Student: The target is a plasmid stabilization system protein from Adhaeretor mobilis, or possibly one domain of it. The site spans a helical surface and a neighbouring strand, and the binder is an antibody Fv.

Target sequence: MNWYLARDDEVSKRFAYAVDDAMNRILDNPDRFPLVCGNFRGCRITKFPYQIIYRFGKDFLRIQAVAHLSRRLGYWKKRR

Starting Fv: VH: EVQLQQSGPELVKPGASVKVSCKASGYNITDSVMYWVKQNHGESLEWIAYINAKRRILFYNQKFQGKATVTLDKSSSTAFMHLNSLTSEDSAVYYCARYDKGFDFWGQGTLVTVSA VL: QAVVTQESALTTSPGETVTLTCRSSTGAVTGALDVNWVQEKPDHLFSGLIGVENKRLPGVPARFSGSLTGDKAVLTITGAQTEDEAIYFCALRFPFGAVFGGGTKLTVL

A model of the two together, with the target as the first chain:
Amino acid sequence: MNWYLARDDEVSKRFAYAVDDAMNRILDNPDRFPLVCGNFRGCRITKFPYQIIYRFGKDFLRIQAVAHLSRRLGYWKKRR
Amino acid sequence: EVQLQQSGPELVKPGASVKVSCKASGYNITDSVMYWVKQNHGESLEWIAYINAKRRILFYNQKFQGKATVTLDKSSSTAFMHLNSLTSEDSAVYYCARYDKGFDFWGQGTLVTVSA
Amino acid sequence: QAVVTQESALTTSPGETVTLTCRSSTGAVTGALDVNWVQEKPDHLFSGLIGVENKRLPGVPARFSGSLTGDKAVLTITGAQTEDEAIYFCALRFPFGAVFGGGTKLTVL
């Protein structure tokens, strides 16, 4: 939960908008973005060092993680 | 008027599964966001899942990935949450809550008790 | 990981004005998409009070108001009534989730 900078409301709002934009791009064409691990795809959030890790099921786009680009691939596959 | 009616209490053994229902009336369940929320002993609240049926987005709290599975039946205006492989740590009251410019309507809660 | 902190308990009297606060460990609460306030009455009766832009939700009495002061969110009850005895939660919403405070138990004597 550290994808926004503390005490900067404008950056937090830009991040939220960028996340929403990324979600719309995924929903427009779920197969557009590259596979990053197994059946999971990654869509980079524009101008932020994060990507949305997702897979598209029968009825819903399931968000697996919003991952920092420096994190090891697949860390979000582990059951916690 | 908007109402969220949940299924009744569950008393189960460790390792079992439960399916909690949440029937929405007074609105179209696909027009609002729904959260599932766990109330732990000591009265703390934890979000479990976020469902936006209109945008077809489903997101789980990482803490509950693999534990909780949420589904929606649009024809019956009912949401379901399935909890698997229950342990005593899953004993809690579980809520569905509508989010529409705020957490405006809540189900009455479903008590799940996991006892050996 | 954000931790949302509220007073554990407060006591007031009928007719008094009381303020409840809500703070985030990650900085100002304005870093969230919105701040919400929810009331829990016995037993497990939840209802919403304050939503986006600190607006009262429909049907909520006018004595309840939400505001932002410095880095924190504030719920003010102006002229508390005995039926306001309850537990009050704040919730900070983020793009993919929500973090609830621990709740403030308000006693009205």

How do they meet?

Tutor: All structures and binding effects here come from prediction rather than measurement. Numbering is sequential along each chain, and residues without a chain label are the target's.

In CDR-H2, heavy-chain R56 and heavy-chain L58 pair backbone to backbone with the strand carrying L61 and I63. Heavy-chain R55 forms a salt bridge with D20 and a hydrogen bond with N24. The light-chain loops lie against the helical surface, around D9, A16 and V19.

Student: What does light-chain F96I, in CDR-L3, do?

Tutor: The modelled interaction is about the same, so the start remains our baseline, the best design so far. Phenylalanine touches V19, M23 and V66, while isoleucine keeps only V66. The pose shifts and heavy-chain F59 reaches M23, which may compensate.

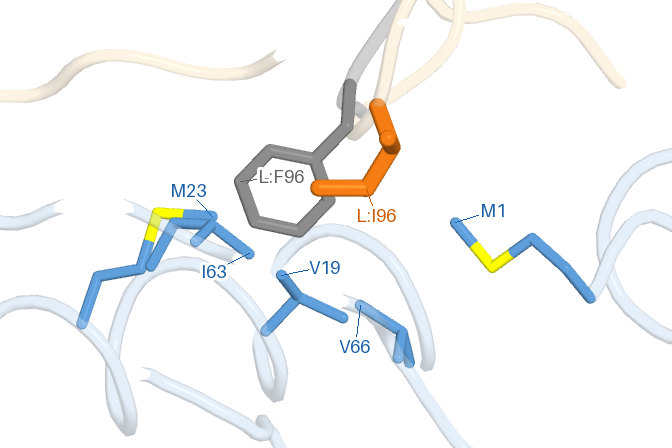
Light-chain F96I near V19, M23 and V66, with the old side chain gray, the new one orange and target residues blue. Each close-up shows one of several predicted models, with close polar atoms joined by dashes; a bond that most other predictions lack is treated as absent in the text.

Student: And light-chain F96L?

Tutor: Predicted binding again holds level, and the baseline stays. Leucine keeps V19 and V66 and trades M23 for M1, while heavy-chain A53 meets F60. Smaller hydrophobic side chains seem tolerated here without adding anything.

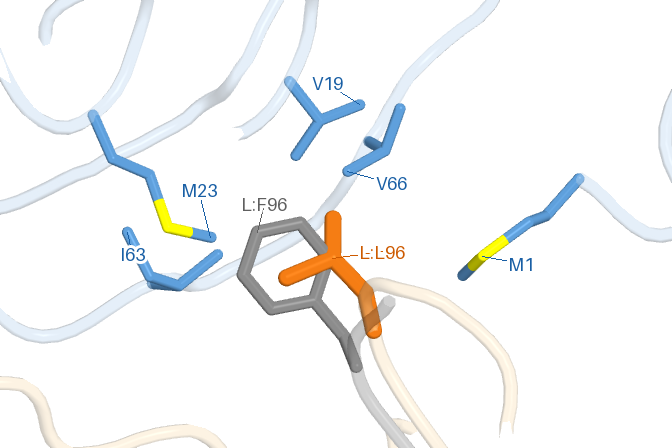
Light-chain F96L among M1, V19, M23 and V66.

Student: What about heavy-chain R56W, in CDR-H2?

Tutor: This variant is less likely to bind, by the model, and is dropped. Arginine hydrogen-bonds to the D59 backbone and pairs its own backbone with L61. With tryptophan, the binder cannot be placed reliably, perhaps because the rigid ring fits poorly beside the strand.

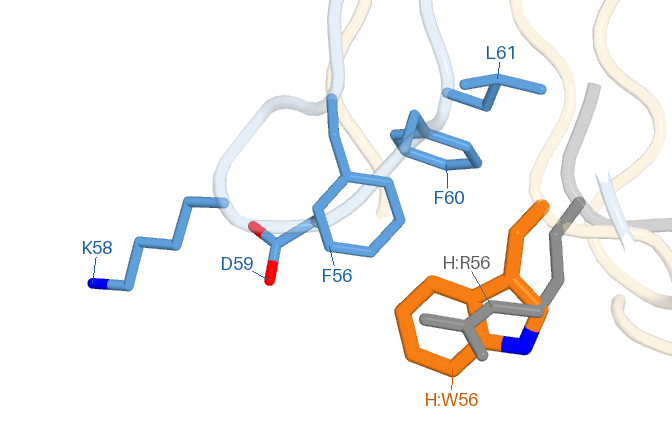
Heavy-chain R56W beside D59, F60 and L61.

Student: How does light-chain F96W fare?

Tutor: The modelled interaction gets stronger, making this the baseline. Where phenylalanine meets V19, M23 and V66, tryptophan meets M1, F15, A16 and V19, and heavy-chain F59 picks up M23. The larger ring plausibly covers this hydrophobic patch better than phenylalanine, leucine or isoleucine.

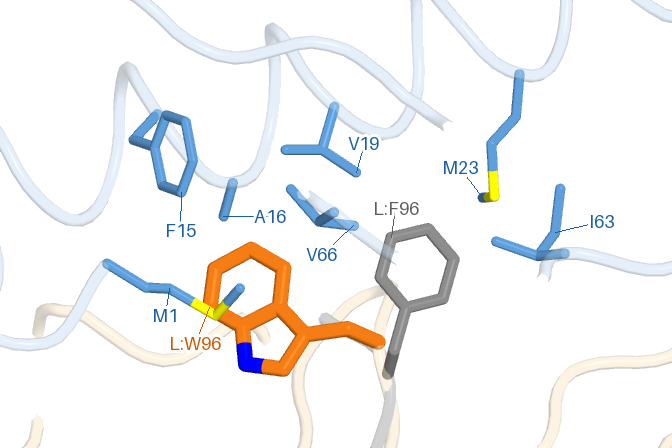
Light-chain F96W with M1, F15, A16, V19 and M23.

Student: And heavy-chain F59L, in CDR-H2?

Tutor: It weakens the modelled interaction, so phenylalanine stays. The ring touches both M23 and I63, whereas leucine retains only I63. It may be too short to span the gap between strand and helix in this pose.

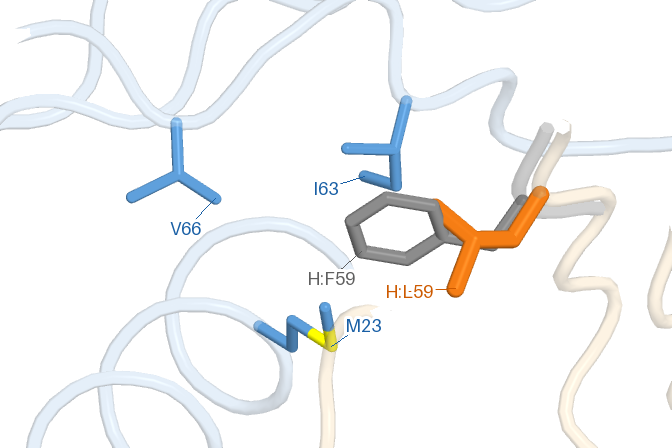
Heavy-chain F59L near M23, I63 and V66.

Student: What happens with light-chain P95M, in CDR-L3?

Tutor: By the model, binding becomes more likely, and the mutation is kept. Methionine preserves proline's contacts with A16 and V19 and adds F15, suggesting that a long, flexible hydrophobic side chain suits this helix face.

The pose also shifts. Light-chain F94 gains S12 and F15, and heavy-chain L72 gains F60, while light-chain W96 leaves F15 and A16 and heavy-chain F59 leaves M23. The benefit may come partly from this rearrangement.

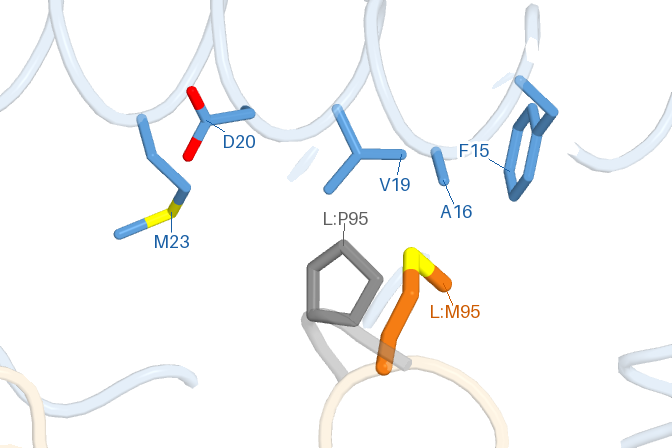
Light-chain P95M beside F15, A16 and V19.

Student: What about heavy-chain R56V together with light-chain W96L?

Tutor: The pair makes the modelled interaction weaker and is discarded. Valine keeps the L61 pairing and F60 contact, but loses arginine's contact with D59 and its hydrogen bonds to the K58 and D59 backbones. Tryptophan now rests against V19, M23, I63 and V66, of which leucine reaches only M23. Either mutation could be responsible.

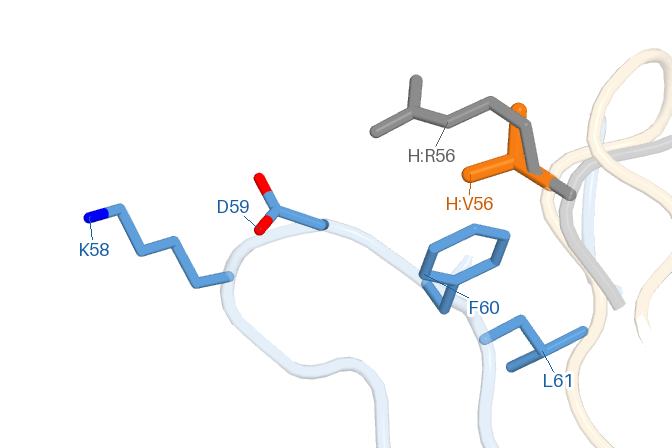
Heavy-chain R56V with K58, D59, F60 and L61.

Student: And heavy-chain L58M with light-chain F94Y?

Tutor: This variant is more likely to bind, by the model, and both mutations join the baseline. Methionine keeps leucine's F60 contact and strand pairing. In CDR-L3, tyrosine retains S12, F15 and A16, adds L5, and hydrogen-bonds to the Y4 and S12 backbones. Heavy-chain R56 loses its bond to D59. The new hydroxyl is an appealing explanation, but neither mutation is tested alone.

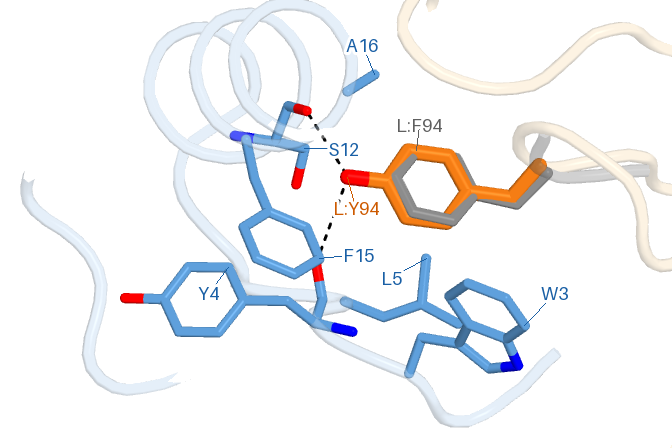
Light-chain F94Y among Y4, L5, S12, F15 and A16.

Student: What does light-chain L92I, in CDR-L3, do?

Tutor: The modelled interaction gets weaker, so leucine remains. Neither side chain touches the target consistently. However, light-chain T30 and light-chain A32 lose their hydrogen bonds to D9, and the threonine touches D8 instead. Isoleucine branches closer to the backbone and may disturb CDR-L1 indirectly.

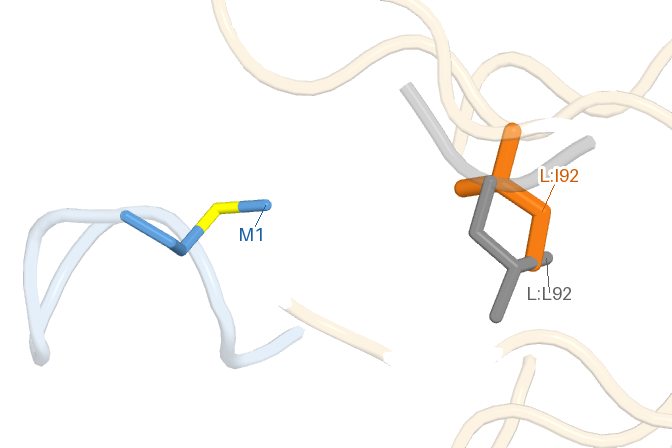
Light-chain L92I, drawn with M1.

Student: How about heavy-chain N52L plus light-chain A32P?

Tutor: Binding is far less likely, by the model, and neither is kept. In the baseline, the CDR-H2 asparagine only grazes F60, while the CDR-L1 alanine touches K13 and bonds to D9 through its backbone. Proline lacks a backbone amide hydrogen, which could break that bond. The variant has no dependable pose, though, and the mutations' effects cannot be separated.

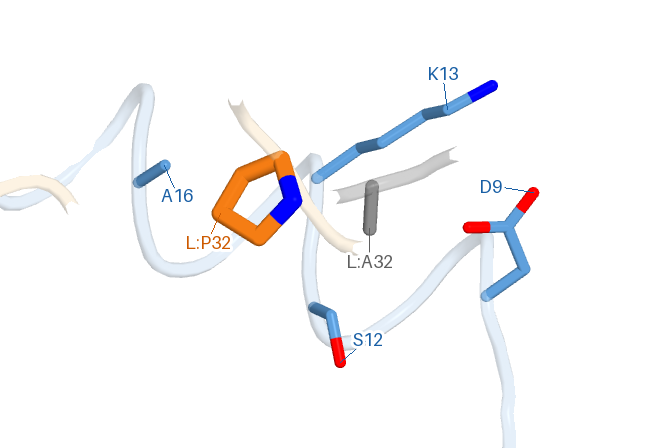
Light-chain A32P, laid onto the earlier design's pose, near D9, S12 and K13.

Student: And heavy-chain M58W with light-chain A32N?

Tutor: The modelled interaction becomes much weaker, and the baseline stands. The mutations replace the methionine that pairs with the strand and the alanine that bonds to D9. No trustworthy arrangement emerges to show which contact suffers.

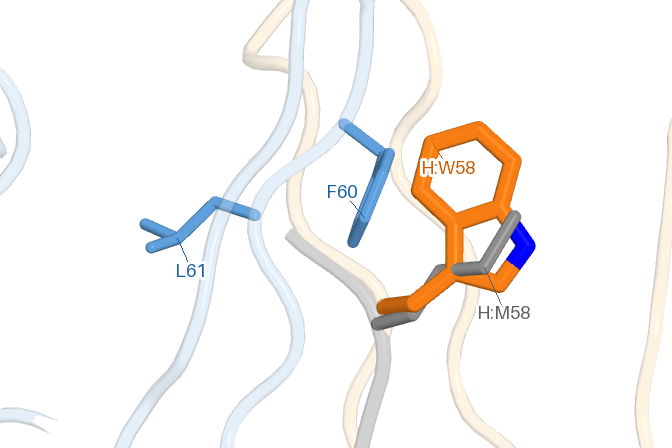
Heavy-chain M58W beside F60 and L61.

Student: What does heavy-chain M58W do alone?

Tutor: It too is far less likely to bind, by the model, and is dropped. Methionine's F60 contact and pairing with L61 and I63 give way to an uncertain pose. Since leucine and methionine both fit, tryptophan is probably too bulky. It suffices to explain the previous result, leaving the effect of light-chain A32N unknown.

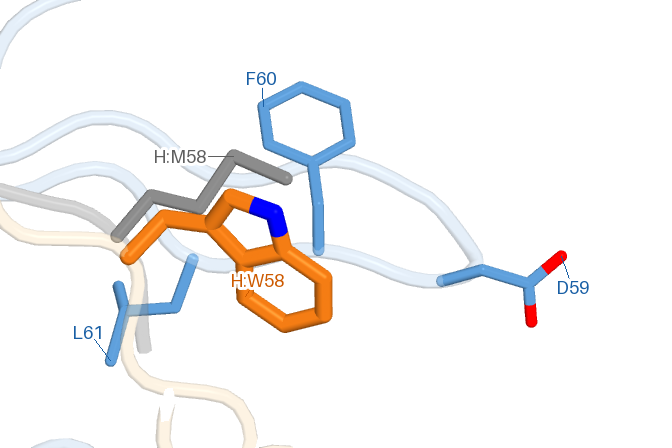
Heavy-chain M58W with D59, F60 and L61.

Student: What about heavy-chain I57F, in CDR-H2?

Tutor: That strengthens the modelled interaction and becomes the baseline. Phenylalanine keeps isoleucine's contacts with M23 and L27 and also reaches L61, apparently filling hydrophobic space between helix and strand. Heavy-chain R55 now touches L27, and heavy-chain R56 regains its bond to the D59 backbone.

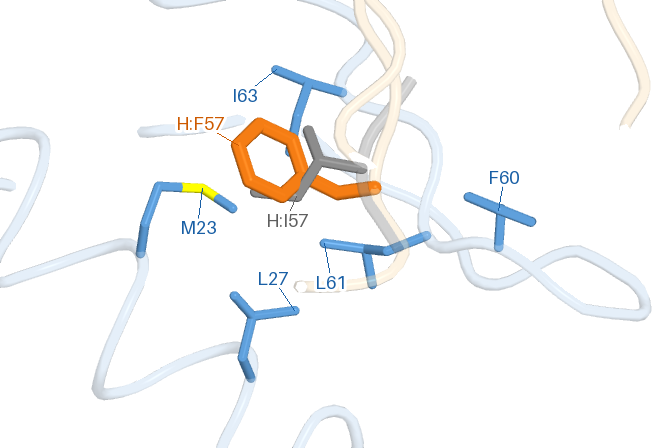
Heavy-chain I57F among M23, L27 and L61.

Student: And light-chain L33Y, in CDR-L1?

Tutor: Predicted binding is essentially unchanged, so leucine stays. Both side chains lean on L5, while light-chain A32 loses K13 in the variant. The ring and hydroxyl find no new partner.

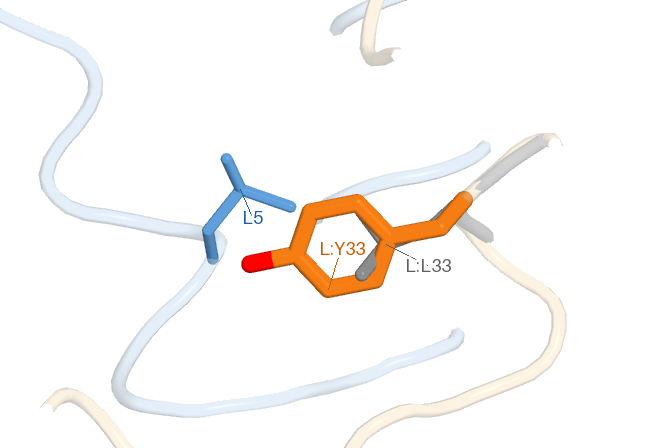
Light-chain L33Y next to L5.

Student: How does light-chain N54S, in CDR-L2, fare?

Tutor: It is about as likely to bind, by the model, and is not adopted. Neither asparagine nor serine makes lasting contact with the target. Light-chain M95 loses W3, at no evident cost.

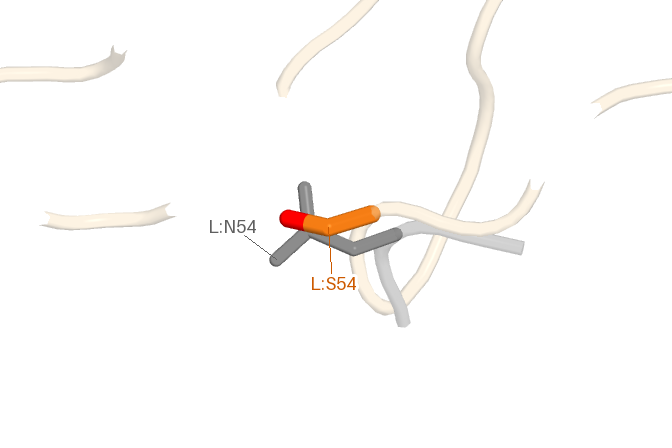
Light-chain N54S, with no target residue close enough to draw.

Student: What about heavy-chain A53V with heavy-chain R55S?

Tutor: The modelled interaction gets far weaker, and both are rejected. The alanine only brushes F60, whereas the arginine engages D20, N24 and L27. Losing arginine seems the likelier cause, but the variant has no reliable pose, and valine could contribute.

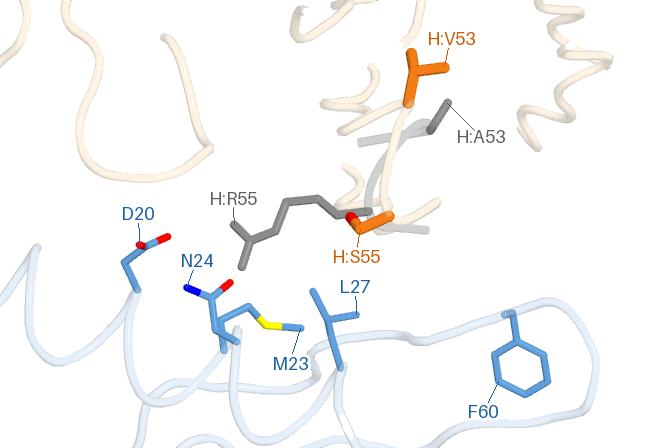
Heavy-chain R55S and heavy-chain A53V near D20, N24, L27 and F60.

Student: And heavy-chain R55N by itself?

Tutor: By the model, it is much less likely to bind, so arginine stays. Again no clear placement emerges. Asparagine can hydrogen-bond, but like serine it is short and uncharged, which suggests that arginine's reach and its salt bridge with D20 matter.

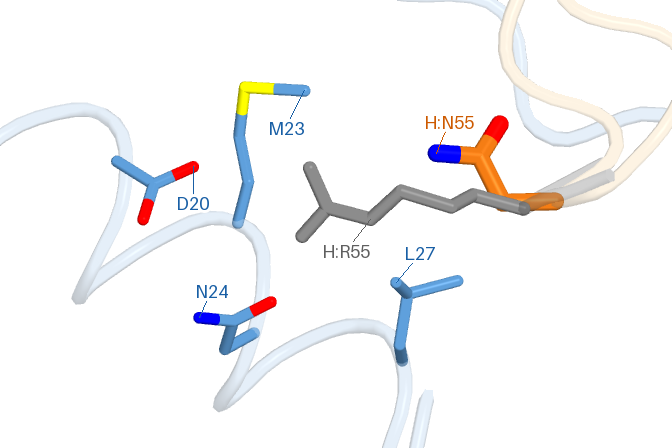
Heavy-chain R55N with D20, M23, N24 and L27.

Student: What if light-chain L33Y and light-chain N54S are combined?

Tutor: The modelled interaction stays about level, and the baseline is unchanged. Tyrosine touches L5 as leucine does, serine finds no steady partner, and light-chain A32 again loses K13.

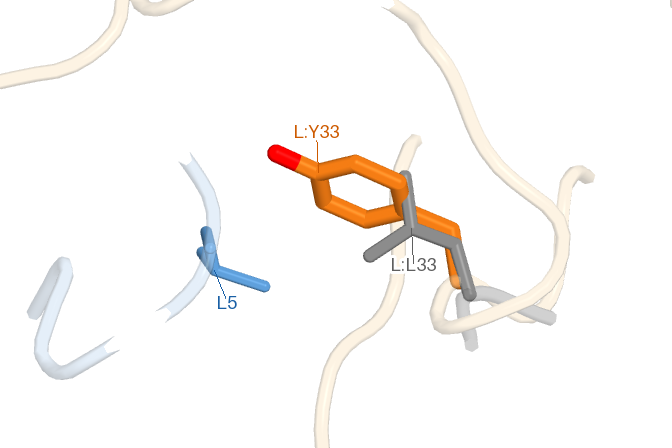
Light-chain L33Y beside L5.

Student: Which design is best overall?

Tutor: The one carrying heavy-chain I57F and L58M with light-chain F94Y, P95M and F96W. By the model, it is far more likely to bind than the start, and its interface is predicted with confidence.

Its sequence: VH: EVQLQQSGPELVKPGASVKVSCKASGYNITDSVMYWVKQNHGESLEWIAYINAKRRFMFYNQKFQGKATVTLDKSSSTAFMHLNSLTSEDSAVYYCARYDKGFDFWGQGTLVTVSA VL: QAVVTQESALTTSPGETVTLTCRSSTGAVTGALDVNWVQEKPDHLFSGLIGVENKRLPGVPARFSGSLTGDKAVLTITGAQTEDEAIYFCALRYMWGAVFGGGTKLTVL

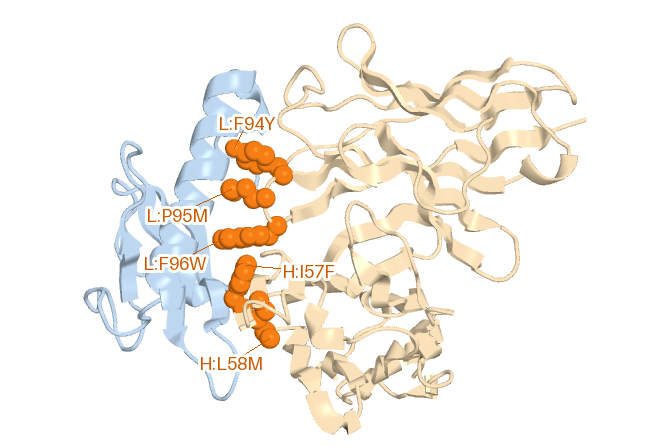
The whole final complex, with the target pale blue, the binder pale orange and side chains that differ from the start as orange spheres.

Student: What does this target want from a binder?

Tutor: The predictions favor a CDR-H2 whose backbone pairs with L61 and I63. Around that pairing, they favor arginine at heavy-chain 55 for D20 and N24, arginine at heavy-chain 56 for the D59 backbone, phenylalanine at heavy-chain 57 and 59 for the hydrophobic surface between helix and strand, and methionine or leucine at heavy-chain 58 against F60.

Along the helical face, they favor large, mostly hydrophobic CDR-L3 side chains: light-chain M95 over F15, A16 and V19, and light-chain W96 against V19, M23, I63 and V66. Light-chain Y94 adds a hydrogen bond to the S12 backbone, though its separate benefit is unproven.

They argue against tryptophan at heavy-chain 56 or 58, a short neutral residue at heavy-chain 55, leucine at heavy-chain 59, and probably anything that pulls CDR-L1 off D9, even from outside the interface.